The target was a protein from Desulfovibrionaceae that contains a HicB-like antitoxin domain, and the sequence used may cover only one domain. Its binding site combined a helical face, bearing acidic and hydrophobic side chains, with neighbouring strands and loops.

Target sequence: MQYIALFEREKNGYSVGFPDFPDCTTFGENLDEAVDQAHEALALFLEFFLEAGNEMPEPTGKKELMAQPEHKEKKAINIVVAGDGSDFEDFEVTMHSHLLVRIEKYCRQYGVSPADFFAVASREAIKMDIFSD

Starting 63-residue helical minibinder: MSAKERILKFLLMLLIAAMESGNLRALRRVKKLMKRVGKNPEFRREPEKFIKIAEEFLKENSQ

Here is the predicted structure of the unmutated complex.
């Protein structure tokens, strides 16, 4: 499922709103961070929104939203909600400190988050069945 | 209401919902989101206003 997030430039970043979920909002200091925050904010909001017994609204289209004058100066981005009830989950790992430093350095070099790095690396390791004999 | 006040109110709403549900995973995620938003200079410039908004919101939602 996809819902439009509207990004408004502020002095020190972007404020984020969801027209289909007026109470859902967040902030990031640049657009990339604001998009990441939009995904997390929406996922958390929807968890409680659905738990409260609410139904998912029909997504409002970009053309309809941008036709409204109050949205004209905003940037519209589709935010993908995790599929059929897939949730993000936090867990803690312990690793050797020098490995973590190497991972963080690599991530900065390519402009990716450590979370994205672990996701990609894990999918590849599973796909390759790296522990098979 | 300013963008900052709306964001604070939203974060407090999520925190209350996570606490009331007893969902520890959601509580950890909300705390993480609040920490990331709170690192932004836009939210650190007026701590007294931030605290006042939080106190008013919690007073309105206390049971």

All structures and binding outcomes here came from computation, with no experimental measurement behind them. Each mutant was made from and compared with the baseline, the best design up to that point, and its mutations were kept only if it surpassed that baseline.

## Mutant 1: F10I

F10I was predicted to impair binding. In the binder's first helix, F10 had rested against target D23, C24, T25 and F45, bridging a strand and the helical face. The mutant could not be placed reliably on the target. Isoleucine is also hydrophobic, but its branched shape probably fitted this spot less well.

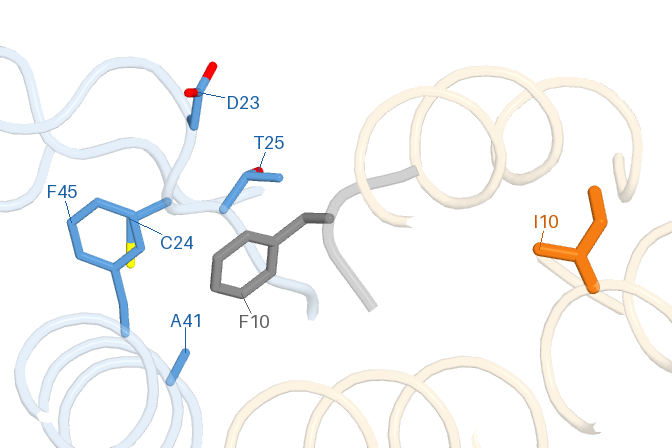
F10I overlaid on the baseline pose near target D23, C24, T25 and F45, with the old side chain gray, the new one orange and target residues blue. The close-ups each come from a single predicted structure, whose polar contacts are dashed; the discussion ignores those that don't recur across predictions.

## Mutant 2: A26E/R28F

The pair A26E/R28F was predicted to be harmful. Both positions lay in the second helix, where A26 touched target F48 and R28 had no stable partner. No dependable complex emerged. Glutamate may have been unwelcome beside an aromatic ring on an acidic surface, although its effect could not be separated from that of R28F.

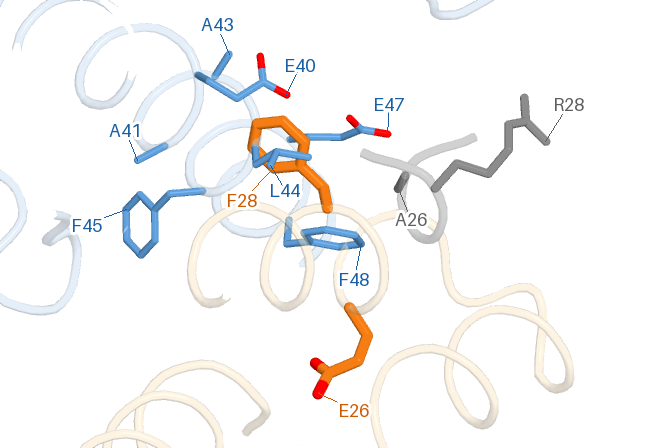
A26E/R28F overlaid on the baseline pose, with target residues including L44, E47 and F48.

## Mutant 3: L14Y/A18Q

Together, L14Y/A18Q were predicted to impair binding. On the first helix, L14 had leaned on target L44, while A18 only grazed target F48. Both replacements brought larger, more polar groups to a hydrophobic patch, and either could account for the mutant's uncertain placement.

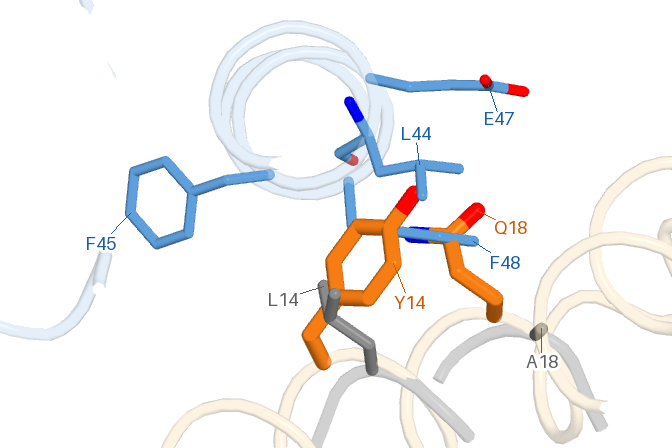
L14Y/A18Q overlaid on the baseline pose beside target L44, F45, E47 and F48.

## Mutant 4: L33M

L33M was predicted to improve binding. Leucine at this second-helix position had contacted target A41, whereas methionine also reached target E40 and L44. Its longer, unbranched side chain presumably followed the surface of the target helix more closely while remaining nonpolar. This mutant became the baseline.

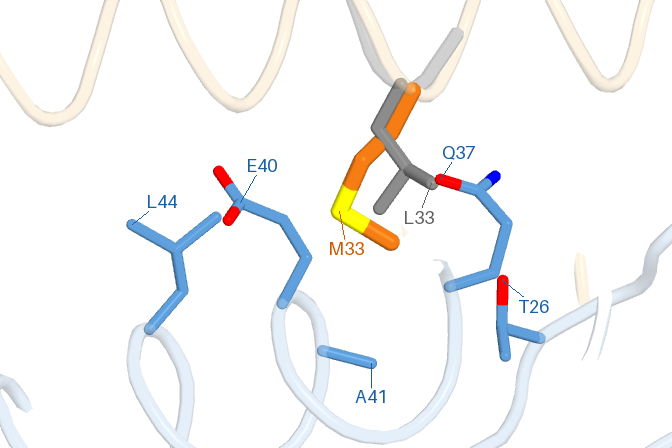
L33M near target E40, A41 and L44, with the previous binder overlaid on the new pose.

## Mutant 5: F10L/L14I

F10L/L14I was predicted to be very harmful. In the new baseline, binder F10 contacted target D23, C24, T25, A41 and F45, and binder L14 lay against target L44 and F48. The mutant had no well-defined binding mode. Since both replacements were hydrophobic, altered shape was a likely cause, but neither could be singled out.

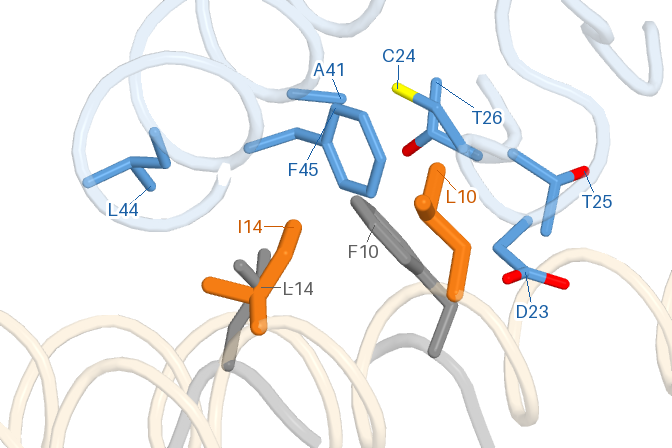
F10L/L14I overlaid on the baseline pose, with target residues including T25, A41, L44 and F45.

## Mutant 6: R25H

R25H was predicted to impair binding. R25, in the second helix, had formed a salt bridge with target E47 in the starting design but had no persistent partner in this baseline. Direct contacts therefore did not explain why the mutant's pose became unreliable. Losing a positive charge near an acidic surface was one possibility.

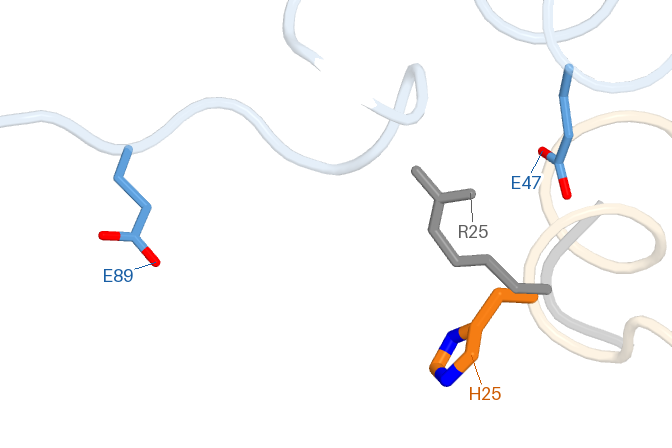
R25H shown with target E47 and E89.

## Mutant 7: F10Y/A26I

The combination F10Y/A26I was predicted to impair binding severely, and it yielded no trustworthy complex. Tyrosine added a hydroxyl to the binder ring lodged between target T25 and F45, while isoleucine added bulk where binder A26 met target F48. Crowding at either place was plausible.

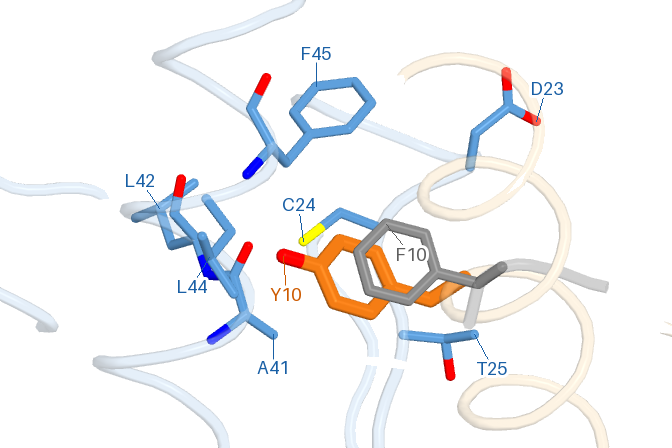
F10Y overlaid on the baseline pose among target residues including C24, T25, A41 and F45.

## Mutant 8: F10H

On its own, F10H was predicted to be very harmful. Histidine kept a flat ring, but the mutant's position on the target was unresolved. The smaller, more polar ring may have lost the packing of phenylalanine against target A41 and F45 without finding suitable hydrogen bonds in return.

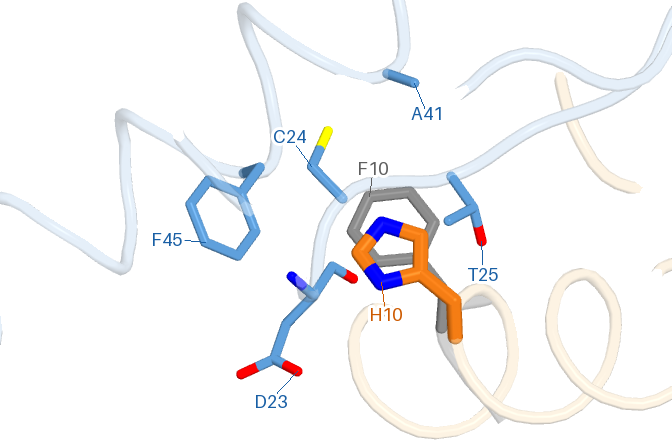
F10H shown with target D23, C24, T25, A41 and F45.

## Mutant 9: R36H

R36H was predicted to be harmful. From the second helix, R36 had lain along target E33 and Q37, forming a salt bridge with the former and a hydrogen bond with the latter. Histidine is shorter and mostly neutral, so it probably could not reproduce these interactions, and no convincing pose was obtained.

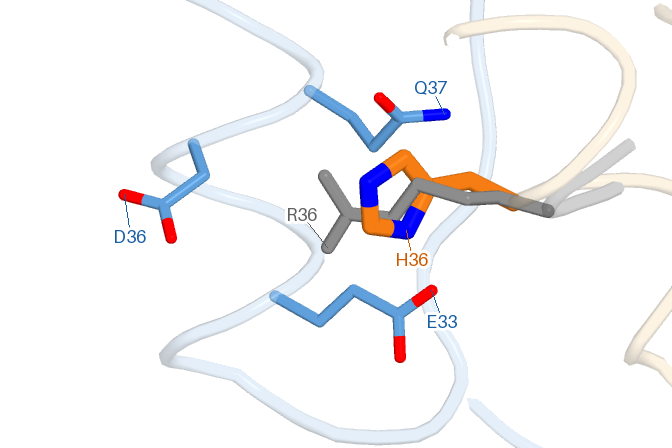
R36H overlaid on the baseline pose beside target E33, D36 and Q37.

## Mutant 10: F10N

F10N was predicted to impair binding greatly. The mutant did not settle into a clear arrangement with the target. Asparagine removed the ring that had spanned target T25 and F45, and its amide may have had the wrong reach or geometry to compensate through hydrogen bonding.

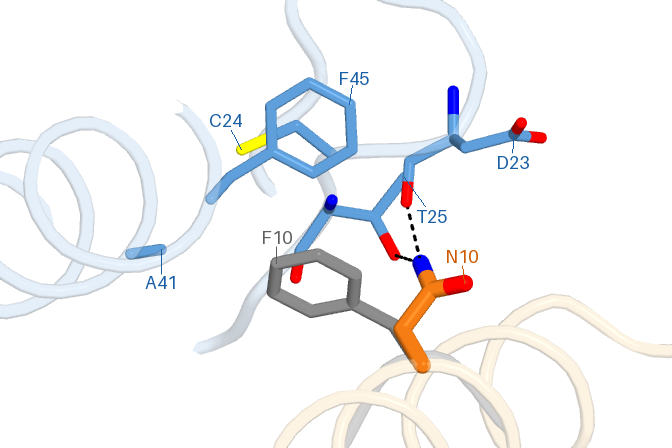
F10N shown with target D23, C24, T25, A41 and F45.

## Mutant 11: V30E

V30E was predicted to be highly harmful. V30, in the second helix, had made a hydrophobic contact with target L44, and the mutant could not be positioned with any certainty. Burying a carboxylate against leucine is costly, and the acidic residues along the same target helix may have added repulsion.

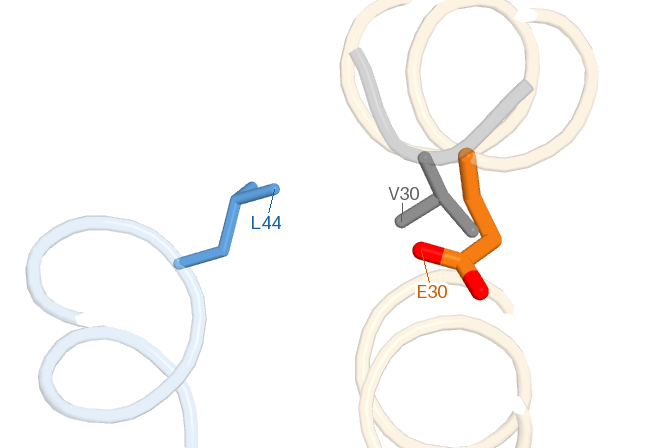
V30E overlaid on the baseline pose next to target L44.

## Mutant 12: F10S

F10S was predicted to be helpful. Serine gave up the broad packing of phenylalanine but stayed against target T25 and hydrogen-bonded to the backbone of target D23 and T25. Elsewhere, binder L14 gained contact with target F45. Binder R6 exchanged a hydrogen bond to the backbone of target P22 for a backbone hydrogen bond with T25, and binder R36 lost its hydrogen bond to target Q37.

A small hydroxyl apparently suited the target backbone here in a way that histidine and asparagine had not, while L14 took over part of the ring's packing role. F10S joined L33M in the baseline.

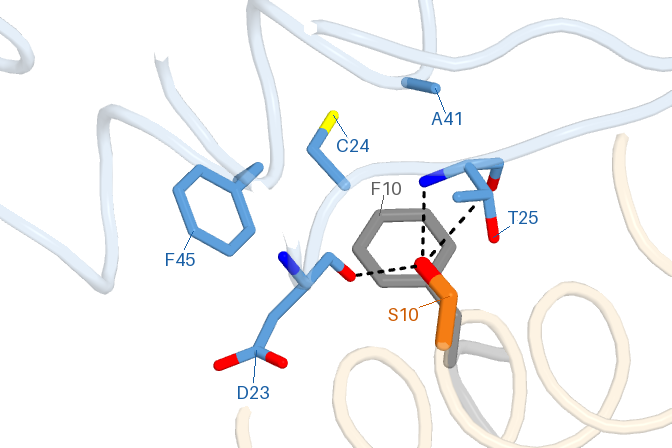
F10S shown with target D23, C24, T25, A41 and F45.

## Mutant 13: I7Q

I7Q was predicted to impair binding substantially. I7, in the first helix, had covered target S15, T26 and F27 on the strands. With glutamine there, the complex was poorly defined, suggesting that a flexible polar side chain could not replace a compact hydrophobic one beside the target's aromatic ring.

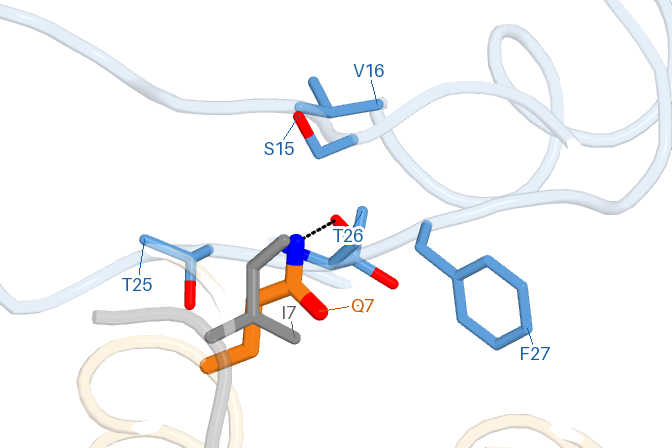
I7Q shown with target residues including S15, T26 and F27.

## Mutant 14: R29M

R29M was predicted to be very harmful. R29, in the second helix, had lain across target E40 and L44 and formed a salt bridge with E40. Methionine offered a long nonpolar chain without the charge, and no reliable pose resulted. The ion pair therefore seemed an important part of the arginine's contribution.

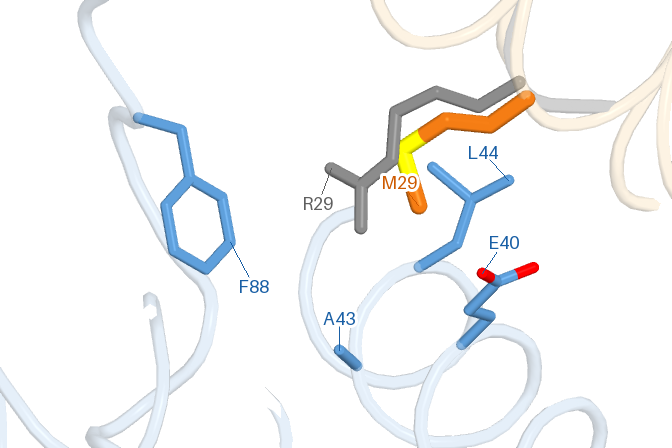
R29M shown with target E40, A43, L44 and F88.

## Mutant 15: R6W/V30W

Introduced together, R6W/V30W were predicted to impair binding sharply. Binder R6 had made a backbone hydrogen bond with target T25, and binder V30 had sat against target L44. The mutant's placement was ambiguous. Tryptophan may have been too bulky at either position, and the loss of a positive charge could also have contributed.

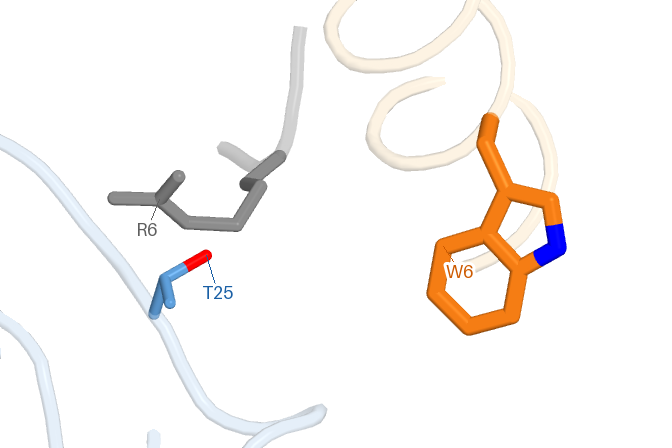
R6W overlaid on the baseline pose next to target T25.

## Mutant 16: A18P

A18P was predicted to be strongly harmful. In this baseline, binder A18 rested on target F48. Proline lacks the backbone amide hydrogen needed within a helix, so it may have distorted the part of the first helix facing that ring. No credible binding mode was found.

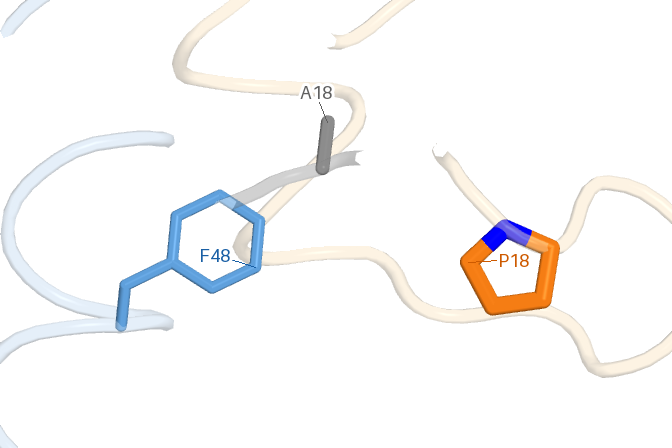
A18P overlaid on the baseline pose next to target F48.

## Mutant 17: I7Q/P41N

I7Q/P41N was predicted to impair binding greatly, again leaving the pose in doubt. Binder P41, in the third helix, had merely brushed target N12, whereas binder I7 had packed against target S15, T26 and F27. I7Q alone had produced a similar outcome, so it was probably sufficient here, and P41N offered no evident rescue.

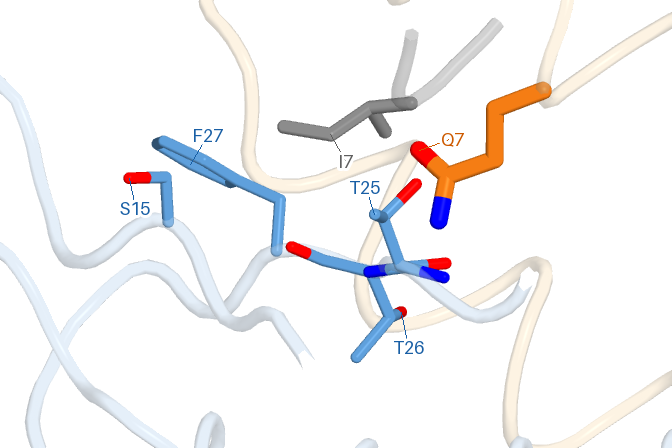
I7Q overlaid on the baseline pose near target S15, T25, T26 and F27.

## Mutant 18: K39R/E42Q

K39R/E42Q was predicted to improve binding markedly. At the end of the second helix, K39 had lacked a consistent partner, whereas R39 formed a salt bridge with target E33. In the third helix, E42 had lightly touched target K11, N12 and F27, and Q42 remained peripheral, skimming target E10 and F27.

The longer arginine probably reached its partner more readily, while glutamine may have relieved repulsion near target E10. Neither mutation was tested alone, so their shares of the gain were unknown. Both were kept.

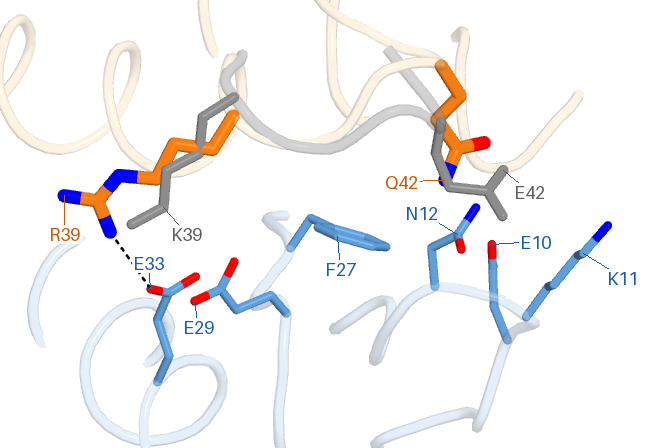
K39R/E42Q shown with target residues including E10, N12, F27 and E33.

## Final design and interface preferences

The best design overall carried F10S/L33M/K39R/E42Q. Its modelled interface was well defined, and it was predicted to bind far better than the starting design.

Final sequence: MSAKERILKSLLMLLIAAMESGNLRALRRVKKMMKRVGRNPQFRREPEKFIKIAEEFLKENSQ

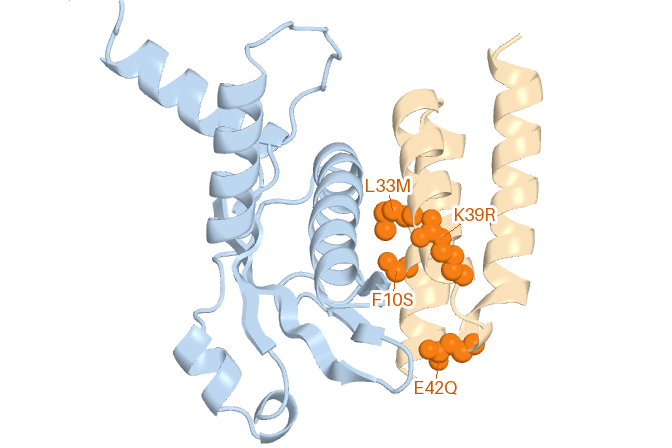
The whole final complex, with the target pale blue, the binder pale orange and side chains differing from the start as orange spheres.

The predictions favored close-fitting nonpolar side chains at the centre of the interface. Binder I7 and F43 covered target F27, binder L14 and V30 met target L44, and binder A17 and A18 lay against target F48. Methionine was preferred to leucine at binder position 33, against target E40 and A41. At binder position 10, serine bonded to the target backbone was favored over phenylalanine, whereas isoleucine, histidine and asparagine each fared worse than the original ring.

Around this centre, the predictions favored arginines facing the acidic target. Binder R29 paired with target E40, R36 lay along target E33 and Q37, R39 paired with target E33, and R25 hydrogen-bonded to the backbone of target F88. A neutral residue at binder position 42 accompanied the large predicted gain.

The changes to avoid, by these predictions, were glutamine at binder position 7, glutamate at 30, proline at 18, and replacement of the arginines at 25, 29 or 36 with the neutral residues tried. Added bulk at binder positions 14, 26 and 30 also appeared unfavorable, although that evidence came from paired mutations.